Engineer: The target is large ribosomal subunit protein uL11 from Wolbachia pipientis wMel: MSVIVAKINLLMEAGKAVPGPKIASVLGPRGIPVPKFCEAFNKVTSAANANYKVGDLVTVRISIKDDRSHDFTVSGPPVAYLLKQEAKLSKSSGNPGKELVAKLPMSAIIKVAKCKMVDMKVDNEDSAVKMVVGTAKSMGIEVVEG

The starting antibody Fv, numbered sequentially along each chain, is: VH: DVQLQESGPGLVKPSQSLSLTCSVTGYSITSGNEWNWIRQFPGNKLEWMGYIYNGPYTSYNPSLKNRVSITRDTSKNQFFLKLNSVTAEDTARYYCTREVGSIDYWGQGTLVTVSA VL: DIVMTQSQKFMSTSVGDRVSITCKASQNVGNFVAWYQQKPGQSPKLLIYSGSNRYTGVPDRFTGSGSGTDFTLTINNMKSEDLADYFCQQSYTSTDTFGAGTKLELK

The two are predicted to dock like this:
């Protein structure tokens, strides 16, 4: 009966959603009342959670169905966000491959990879680590031994 | 077809708790959007009491502050209303409903009288 | 809370008439308004959602209009089966609120 007719991905701060032009421009056309959605999101993302804390940037995936219902799920912070936190950076490199902005030990890469394995639906740690290494390289982060 | 059916005691004494069950068939309460309790007073006024979202998350009418709780049992596809410290002013017909931007399914409603 | 005001508690009408029931929200609710019909002894039934969309199976003589704060349910060519209570409801915020209802009565 219910067929997904649209998927929407948003980056939002856990526990801190407020109605505003950005979220309204995405949800309004889909018939989702913005204040109600923000309250539901804030309740979900303020609960105790091993993957993120209130204030963290999280990924929200919204599925809109042909019966006008919607579901949303929340996954942990994007890999790039986690890497910035490990490297204590304020932004990523504007020139990947030419400008190095930080170095991270492999142990930090593995930490991020383990955190993201649930979200990536990957059982193979080596595959998850390779993906995180790829993201780190694109941000100008050099992976070192340690 | 989606069907909702309320059940529970029709008479509750003041200061006690009102407990109702909504049994849902034709749709999983872990899918869809909001699963509400709504009551209708003598004189036909409707009041939304609260919902449980298709995850385990709830929202309650502030006017019922701390008296209401809504829970679910997903294995039985049921959700429940508990209203504490009732008075005669809580006498109403209680409905369970599904809301997807609007309320497209209503139970039959069950009359609850609060009387000594 | 957002207050939904239906200024007419009762409306007298005749079969064949065009009837308009109004509802005013205390603040802008976009188009997040629904209309319900309730006959004696029955549960409310959804007529109109999102301000102007008919729910499945609702006759086309029922029309919803308006946005923001002012909403209208119109019944063209009123039939005896349309004698009922009519409620508006906003779902813009997480606290749903309803109008007090308008009862259609036969002259």
């Amino acid at each position: 009966m219910s067929v997904i007719v649209a998927k929407i991905n948003l980056l939002m701060e856990a526990g801190k959603a407020v109605p505003g032009p950005k979220i309204a421009s995405v949800l309004g056309p889909r018939g989702i009342p913005v204040p109600k959605f923000c309250e539901a999101f804030n309740k979900v993302t303020s609960a105790a959670n091993a993957n993120y804390k209130v204030g963290d940037l999280v990924t929200v995936r919204i599925s809109i169905k042909d019966d006008r219902s919607h579901d949303f799920t929340v996954s942990g912070p994007p890999v790039a966000y986690l890497l910035k936190q490990e490297a204590k950076l304020s932004k990523s490199s504007g020139n990947p491959g030419k400008e190095l902005v930080a170095k991270l030990p492999m142990s930090a890469i593995i930490k991020v990879a383990k955190c993201k394995m649930v979200d990536m639906k990957v059982d193979n740690e080596d595959s998850a680590v390779k993906m995180v290494v790829g993201t780190a390289k694109s941000m100008g982060i050099e992976v070192v031994e340690g | 077809d989606v069907q909702l059916q309320e059940s529970g005691p029709g008479l509750v004494k003041p200061s006690q708790s009102l407990s109702l069950t909504c049994s849902v068939t034709g749709y999983s309460i872990t899918s869809g959007n909001e699963w509400n309790w709504i009551r209708q007073f003598p004189g036909n006024k409707l009041e939304w009491m609260g919902y449980i979202y298709n995850g385990p998350y709830t929202s309650y009418n502030p006017s019922l502050k701390n008296r209401v709780s809504i829970t679910r049992d997903t294995s039985k596809n049921q959700f429940f209303l508990k209203l504490n410290s009732v008075t005669a002013e809580d006498t109403a017909r209680y409905y369970c409903t599904r809301e997807v931007g609007s309320i497209d399914y209503w139970g039959q409603g069950t009359l609850v009288t609060v009387s000594a | 809370d957002i207050v939904m005001t239906q200024s007419q508690k009762f409306m007298s009408t005749s079969v064949g008439d065009r009837v308009s029931i109004t509802c005013k929200a205390s603040q802008n609710v976009g188009n997040f308004v629904a209309w319900y019909q309730q006959k004696p002894g029955q549960s409310p039934k959804l007529l109109i959602y999102s301000g102007s969309n008919r729910y499945t199976g609702v006759p086309d003589r029922f029309t919803g209009s308006g946005s923001g704060t002012d909403f209208t349910l119109t019944i063209n060519n009123m039939k005896s089966e349309d004698l009922a209570d009519y409620f508006c409801q906003q779902s813009y915020t997480s606290t749903d609120t309803f109008g007090a209802g308008t009862k259609l009565e036969l002259k």

Analyst: No binder here has been made or tested, so structures and binding effects alike are predictions.

Engineer: Take heavy Tyr27→Phe / light Phe32→Val / light Ser91→Arg / light Tyr92→Leu. Light Phe32 rests on the target's Gly31–Pro33 loop and light Tyr92 on target Pro35, while the other two only graze the target. What happens to binding?

Analyst: Predicted binding falls sharply, and no reliable pose emerges. Aromatic rings stack well on prolines, so losing two may be costly, though the four swaps can't be separated.

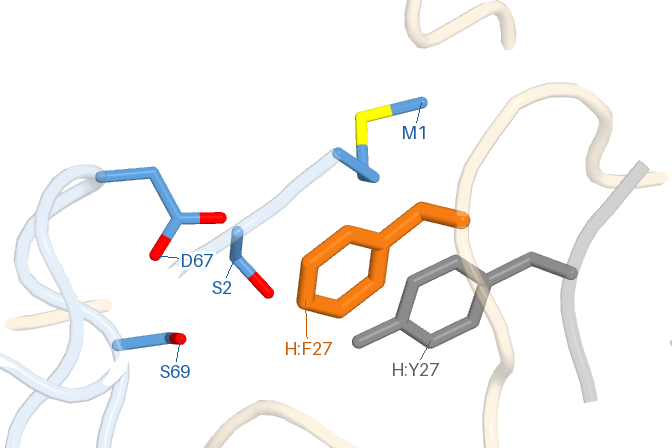
Heavy Tyr27→Phe near target Ser2, Asp67 and Ser69, with the old side chain gray, the new one orange and target residues blue. Dashes in these pictures mark polar contacts in a single prediction; the description keeps to bonds found in a majority of the models.

Engineer: Heavy Asp104, in CDR-H3, just brushes target Arg68. Does Asp104→Leu leave binding intact?

Analyst: No, it is predicted to impair binding badly, leaving no convincing pose. An aspartate at the base of this loop often helps hold its shape, which may matter more than the faint contact.

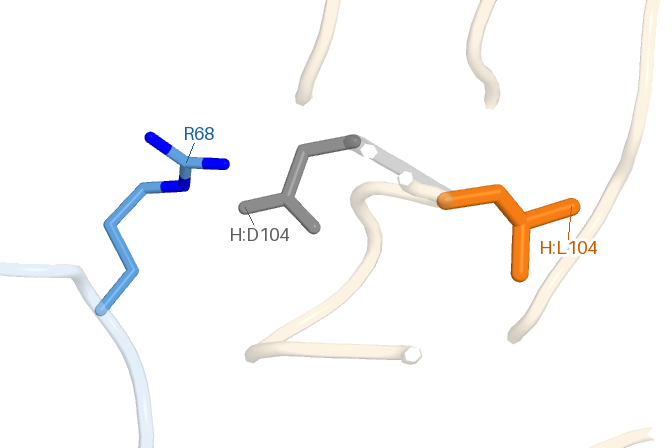
Heavy Asp104→Leu, laid onto the template's pose, near target Arg68.

Engineer: What is heavy Tyr53→Phe / heavy Val100→Ala / light Tyr92→Trp likely to do? The old residues lie against target Phe72, Ser69 and Pro35, respectively.

Analyst: Likely enhance binding, so this mutant becomes the template. All three contacts survive, and light Trp92 also reaches target Pro33. Heavy Tyr57 gains target Ala40, and the light Ser91 backbone hydrogen-bonds to target Lys36. A broader ring plausibly suits the two prolines, but the credit belongs to the set.

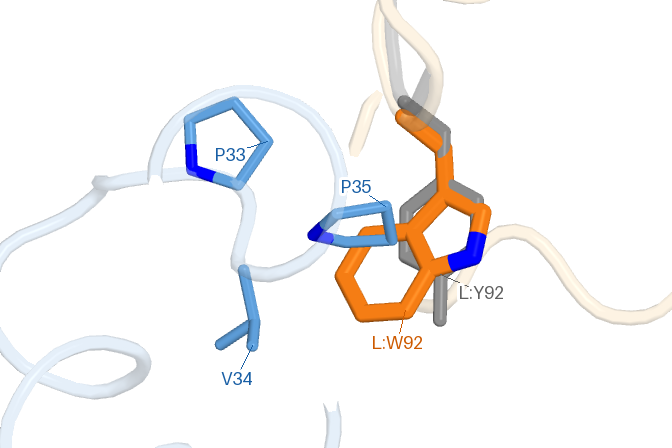
Light Tyr92→Trp beside target Pro33, Val34 and Pro35.

Engineer: Would heavy Tyr51→Phe / heavy Phe53→Ile / light Phe32→Ile / light Tyr49→Met be worth keeping? Heavy Tyr51 skims target Lys36 and Glu39, and heavy Phe53 meets target Phe72. Light Phe32 covers target Gly31–Pro33, and light Tyr49, in the framework, lies against target Arg68.

Analyst: No, computed binding declines. Light Met49 still meets target Arg68, but light Ile32 keeps only target Pro33. Heavy Ile53 merely grazes target Ala40, and heavy Phe51 has no lasting contact. The branched side chains probably cover less surface than the rings did.

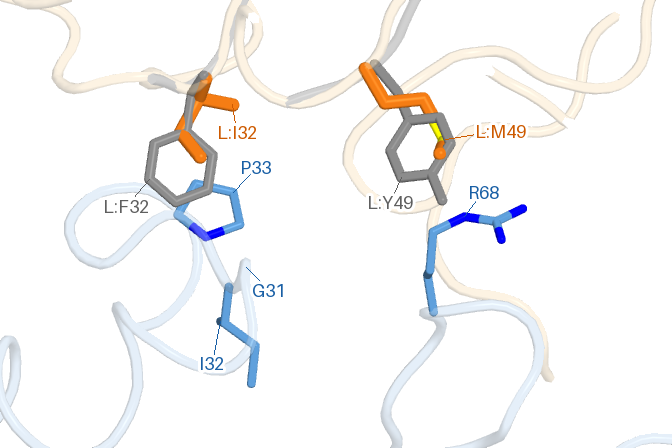
Light Phe32→Ile / light Tyr49→Met with target Gly31, Ile32, Pro33 and Arg68.

Engineer: Is binding preserved, improved or reduced by heavy Phe53→Asp / heavy Tyr57→Asp / heavy Asp104→Leu / light Phe32→Asn? In that order, they currently touch target Phe72, Ala40 and Lys43, Arg68 through a salt bridge, and Gly31–Pro33.

Analyst: Greatly reduced in the prediction, with no dependable pose. Small polar groups are unlikely to replace three rings' packing, and heavy Asp104→Leu was already damaging alone.

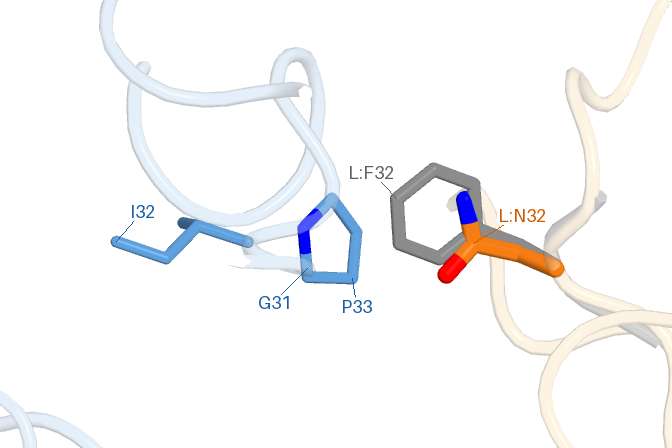
Light Phe32→Asn beside target Gly31, Ile32 and Pro33.

Engineer: Heavy Glu99, in CDR-H3, forms a salt bridge with target Lys36. What is the expected effect of Glu99→Thr?

Analyst: Essentially none is expected, and the template stays. Heavy Thr99 makes no lasting contact, and the heavy Ser59 and light Ser91 hydrogen bonds and the heavy Asp104 salt bridge disappear. However, heavy Glu34 now pairs with target Lys36, which may compensate.

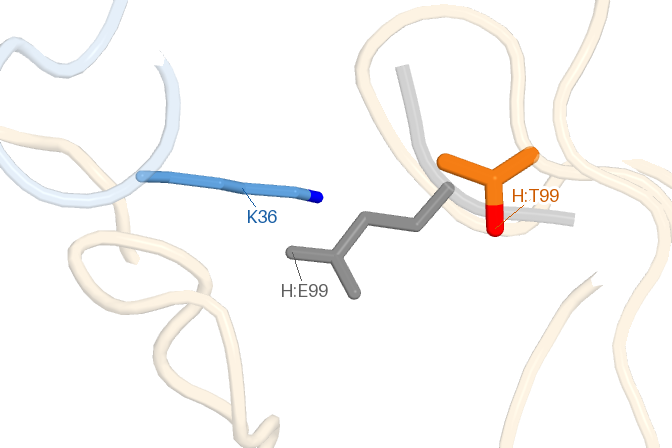
Heavy Glu99→Thr near target Lys36.

Engineer: Consider heavy Asn33→Ser / heavy Tyr57→Asp / light Phe32→Asn / light Thr93→Ile. Heavy Asn33 sits against target Ser69 and hydrogen-bonds to target His70. The two rings cover target Ala40, Lys43 and Gly31–Pro33, and light Thr93 grazes target Pro35 and Lys36. What happens?

Analyst: Modelled binding drops steeply, without a trustworthy pose. The mutant probably weakens the hold on the target's strand, helix and loop at once.

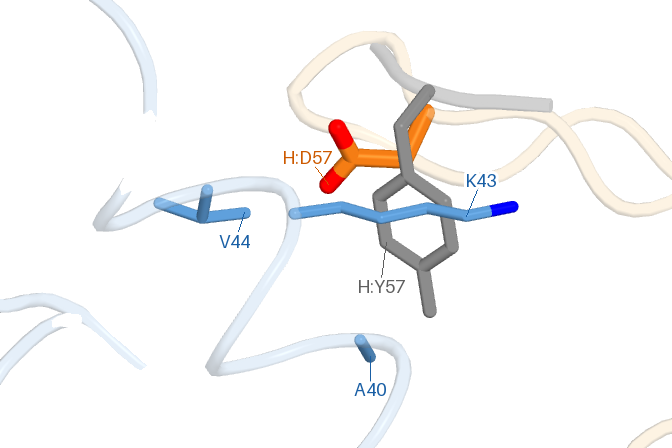
Heavy Tyr57→Asp, laid onto the template's pose, near target Ala40, Lys43 and Val44.

Engineer: Does heavy Tyr51→His / heavy Tyr57→Leu / light Phe32→Val / light Ser91→Asn leave binding intact? Heavy Tyr51 skims target Lys36 and Glu39, heavy Tyr57 and light Phe32 pack as before, and the light Ser91 backbone bonds to target Lys36.

Analyst: No, predicted binding is severely impaired and no pose is credible. Heavy 57 and light 32 stay hydrophobic here, hinting that ring shape matters too, although the other swaps could be responsible.

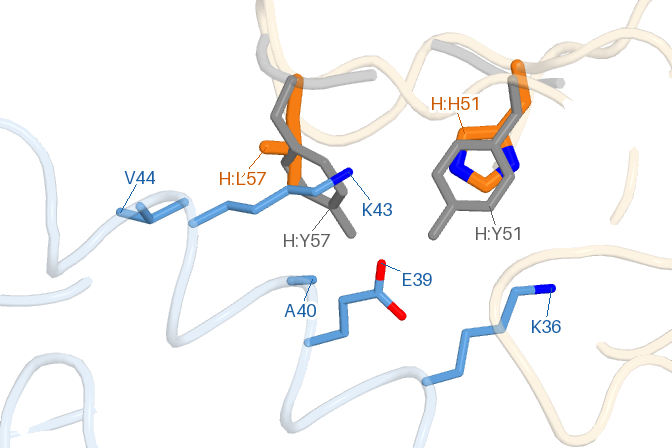
Heavy Tyr57→Leu / heavy Tyr51→His near target Lys36, Glu39, Ala40, Lys43 and Val44.

Engineer: Heavy Ser102, in CDR-H3, has no consistent contact with the target. What is Ser102→Met likely to do?

Analyst: Likely enhance binding, and it joins the template. Heavy Met102 lies against target Arg68, where a long, flexible side chain can plausibly follow the arginine's hydrocarbon stem. CDR-H2 also shifts: heavy Phe53 trades target Phe72 for Ala40, heavy Tyr57 trades target Ala40 for Ala47, and heavy Ser59 lets go of target Glu39.

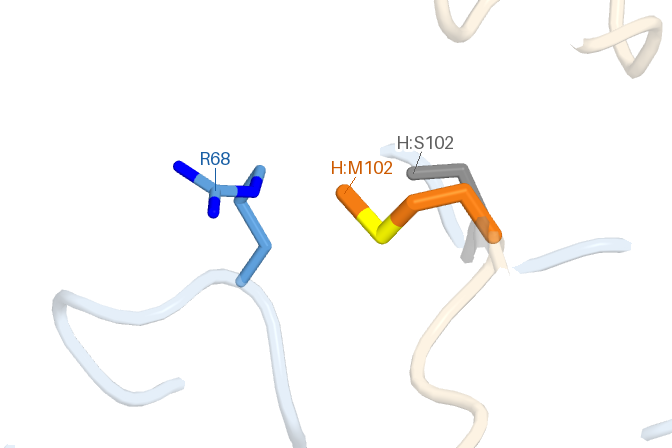
Heavy Ser102→Met beside target Arg68.

Engineer: Would heavy Ser31→Phe / light Tyr49→Arg / light Ser91→Tyr be worth adopting? Heavy Ser31 brushes target Lys65 and Asp71, light Tyr49 meets target Arg68, and light Ser91 has its backbone bond to target Lys36.

Analyst: No, computed binding declines heavily, with no reliable pose. An arginine facing target Arg68 may be repelled, and either new ring could crowd a space sized for serine.

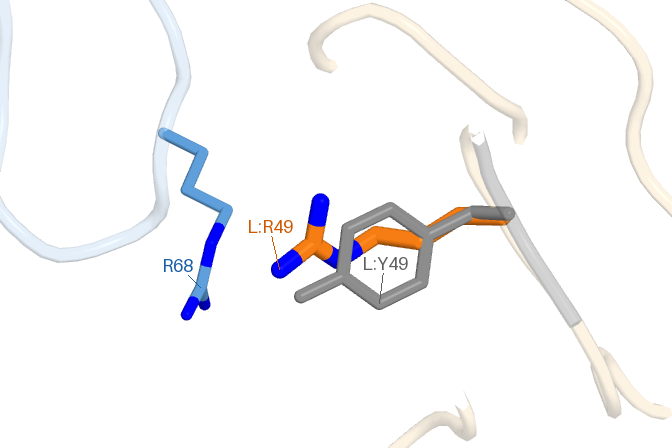
Light Tyr49→Arg near target Arg68.

Engineer: Heavy Ile103, also in CDR-H3, makes no regular target contact. Is binding preserved, improved or reduced by Ile103→Ala?

Analyst: Greatly reduced, the prediction says, and no convincing pose remains. Target contacts don't explain this. The isoleucine may support the loop or the pairing of the heavy and light chains.

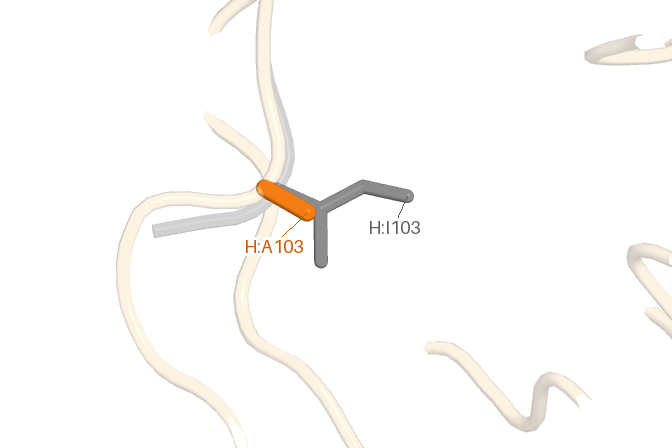
Heavy Ile103→Ala, with no target residue close enough to be drawn.

Engineer: What is the expected effect of heavy Glu34→Gln / heavy Tyr57→Phe / heavy Ser59→Asp? Heavy Glu34 grazes target Lys36, heavy Tyr57 lies along target Lys43, Val44 and Ala47, and heavy Ser59 hydrogen-bonds to target Lys43.

Analyst: They are expected to diminish binding greatly, giving no dependable pose. The swaps look mild, but the new aspartate may be repelled by nearby target Glu39. The lost charge or tyrosine hydroxyl could also contribute.

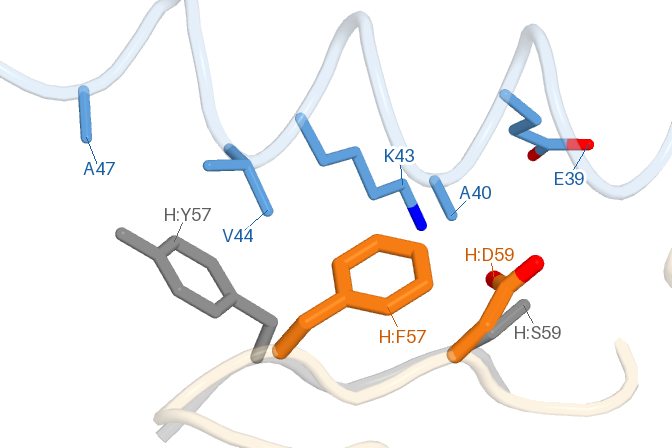
Heavy Tyr57→Phe / heavy Ser59→Asp near target Glu39, Ala40, Lys43, Val44 and Ala47.

Engineer: Suppose heavy Glu34, in CDR-H1 at the edge of target Lys36, changes alone, Glu34→Tyr. What happens to binding?

Analyst: Predicted binding decreases sharply. Heavy Tyr34 presses against target Lys36 and His70, while heavy Asn33 loses target Ser69 and its bond to the target His70 backbone. Heavy Phe53 regains target Phe72, and heavy Tyr57 loses target Ala47. In these surroundings, the ring seems to displace its neighbor.

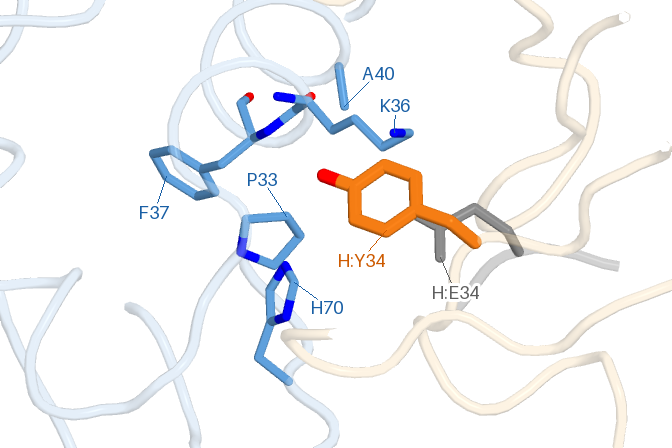
Heavy Glu34→Tyr among target Pro33, Lys36, Phe37, Ala40 and His70.

Engineer: Does heavy Ser31→Gly / heavy Gly32→Ile / heavy Phe53→Leu / light Ser94→Ala leave binding intact? The first two sit lightly by target Asp71, heavy Phe53 rests on target Ala40 and Lys43, and light Ser94 hydrogen-bonds to target Glu39.

Analyst: No, modelled binding suffers badly and the pose is unresolved. Isoleucine may not fit where glycine approaches the target strand, and a ring and a hydrogen-bonding hydroxyl go too.

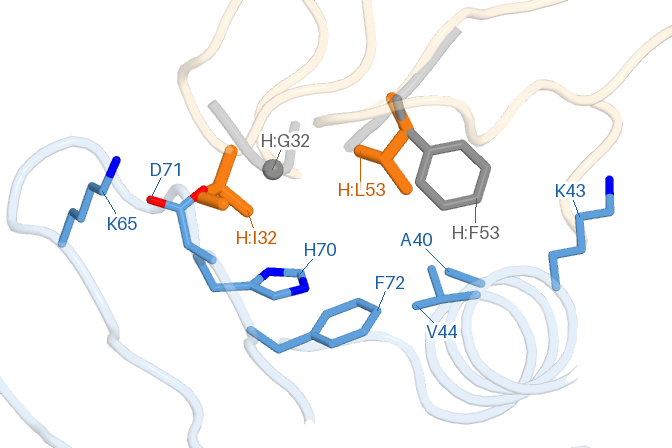
Heavy Gly32→Ile / heavy Phe53→Leu, laid onto the template's pose, near target Ala40, Lys43, Asp71 and Phe72.

Engineer: What is heavy Ser31→Leu / heavy Asn54→Pro / heavy Met102→Phe / light Tyr49→Ser likely to do? Heavy Ser31 skims target Lys65 and Asp71, heavy Asn54 skims target Val44 and Phe72, and the other two both contact target Arg68.

Analyst: Likely diminish binding by a lot, with no credible pose. Both packing partners of target Arg68 change together, and proline may distort CDR-H2.

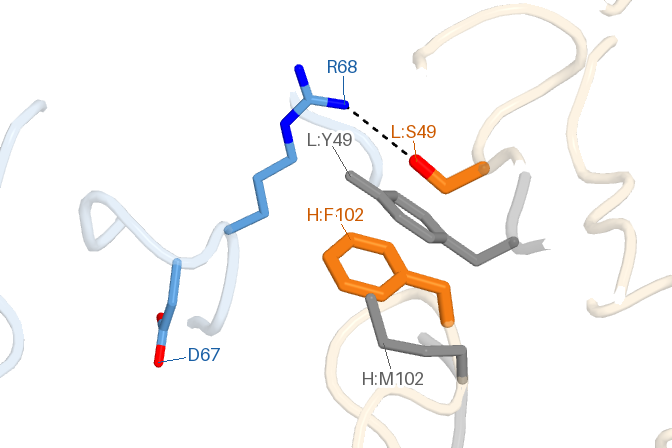
Heavy Met102→Phe / light Tyr49→Ser near target Asp67 and Arg68.

Engineer: Would heavy Glu34→Tyr / heavy Tyr51→Asn / light Gly30→Gln / light Val33→Leu be worth keeping? Both heavy residues graze target Lys36, and neither light residue holds a target contact.

Analyst: Yes, predicted binding improves, making this the template. Heavy Tyr34 rests on target Lys36 without pressing on target His70, and heavy Asn33 keeps its bonds. The other three new residues make no lasting target contact, but heavy Asn54 now packs against target Val44 and light Ser94 against target Glu39. Since heavy Glu34→Tyr did badly alone, its companions evidently matter. Shrinking heavy 51 may make room for the ring, though no mutant isolates that.

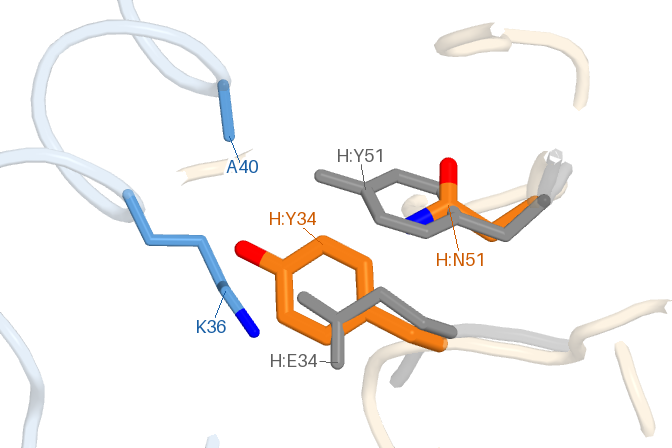
Heavy Glu34→Tyr / heavy Tyr51→Asn near target Lys36 and Ala40.

Engineer: Heavy Asn33 lies against target Ser69 and His70, hydrogen-bonding to the histidine's backbone and side chain. Is binding preserved, improved or reduced by Asn33→Ala?

Analyst: Reduced, by the prediction, so the template stands. Heavy Ala33 only brushes those residues, and the contacts of heavy Asn54 with target Val44 and light Ser91 with target Lys36 vanish. A methyl group cannot hydrogen-bond, so the amide probably anchored the strand.

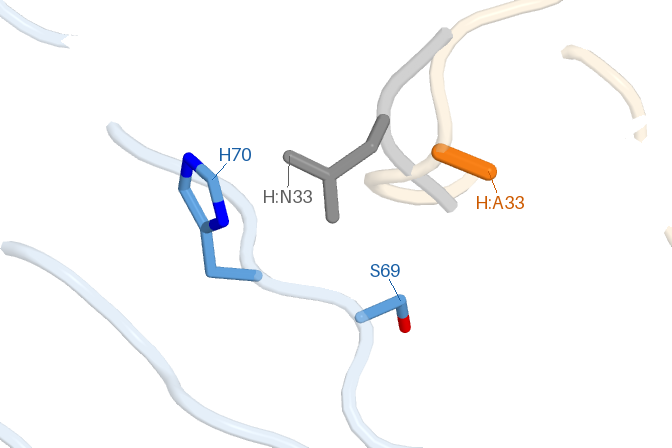
Heavy Asn33→Ala beside target Ser69 and His70.

Engineer: Which design comes out best overall?

Analyst: The one carrying heavy Glu34→Tyr / Tyr51→Asn / Tyr53→Phe / Val100→Ala / Ser102→Met and light Gly30→Gln / Val33→Leu / Tyr92→Trp. It is predicted to bind far better than the start, with moderate confidence in its interface. Its sequence is: VH: DVQLQESGPGLVKPSQSLSLTCSVTGYSITSGNYWNWIRQFPGNKLEWMGNIFNGPYTSYNPSLKNRVSITRDTSKNQFFLKLNSVTAEDTARYYCTREAGMIDYWGQGTLVTVSA VL: DIVMTQSQKFMSTSVGDRVSITCKASQNVQNFLAWYQQKPGQSPKLLIYSGSNRYTGVPDRFTGSGSGTDFTLTINNMKSEDLADYFCQQSWTSTDTFGAGTKLELK

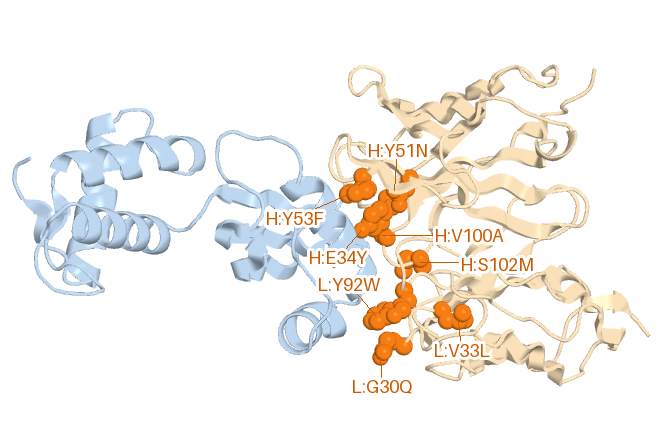
The final complex, with the target pale blue, the binder pale orange and side chains that differ from the start as orange spheres.

Engineer: What does this target want from a binder?

Analyst: The predictions favor rings over its exposed nonpolar surfaces: light Phe32 and Trp92 around target Pro33 and Pro35, and heavy Phe53 and Tyr57 along the helix near target Lys43. That evidence comes from combined swaps. Single swaps support an amide at heavy 33 for target His70, and methionine at heavy 102, which joins light Tyr49 on target Arg68.

Target Lys36 is met by acids, heavy Glu99 and light Asp96, although heavy Glu99 was dispensable while heavy Glu34 could step in. Serines at heavy 59 and light 94 supply hydrogen bonds to target Lys43 and Glu39.

The predictions argue against shrinking heavy Ile103, making heavy Asp104 hydrophobic, or adding heavy Tyr34 without accompanying changes. Less directly, they discourage stripping the contact rings or placing like charges beside target Arg68 and Glu39.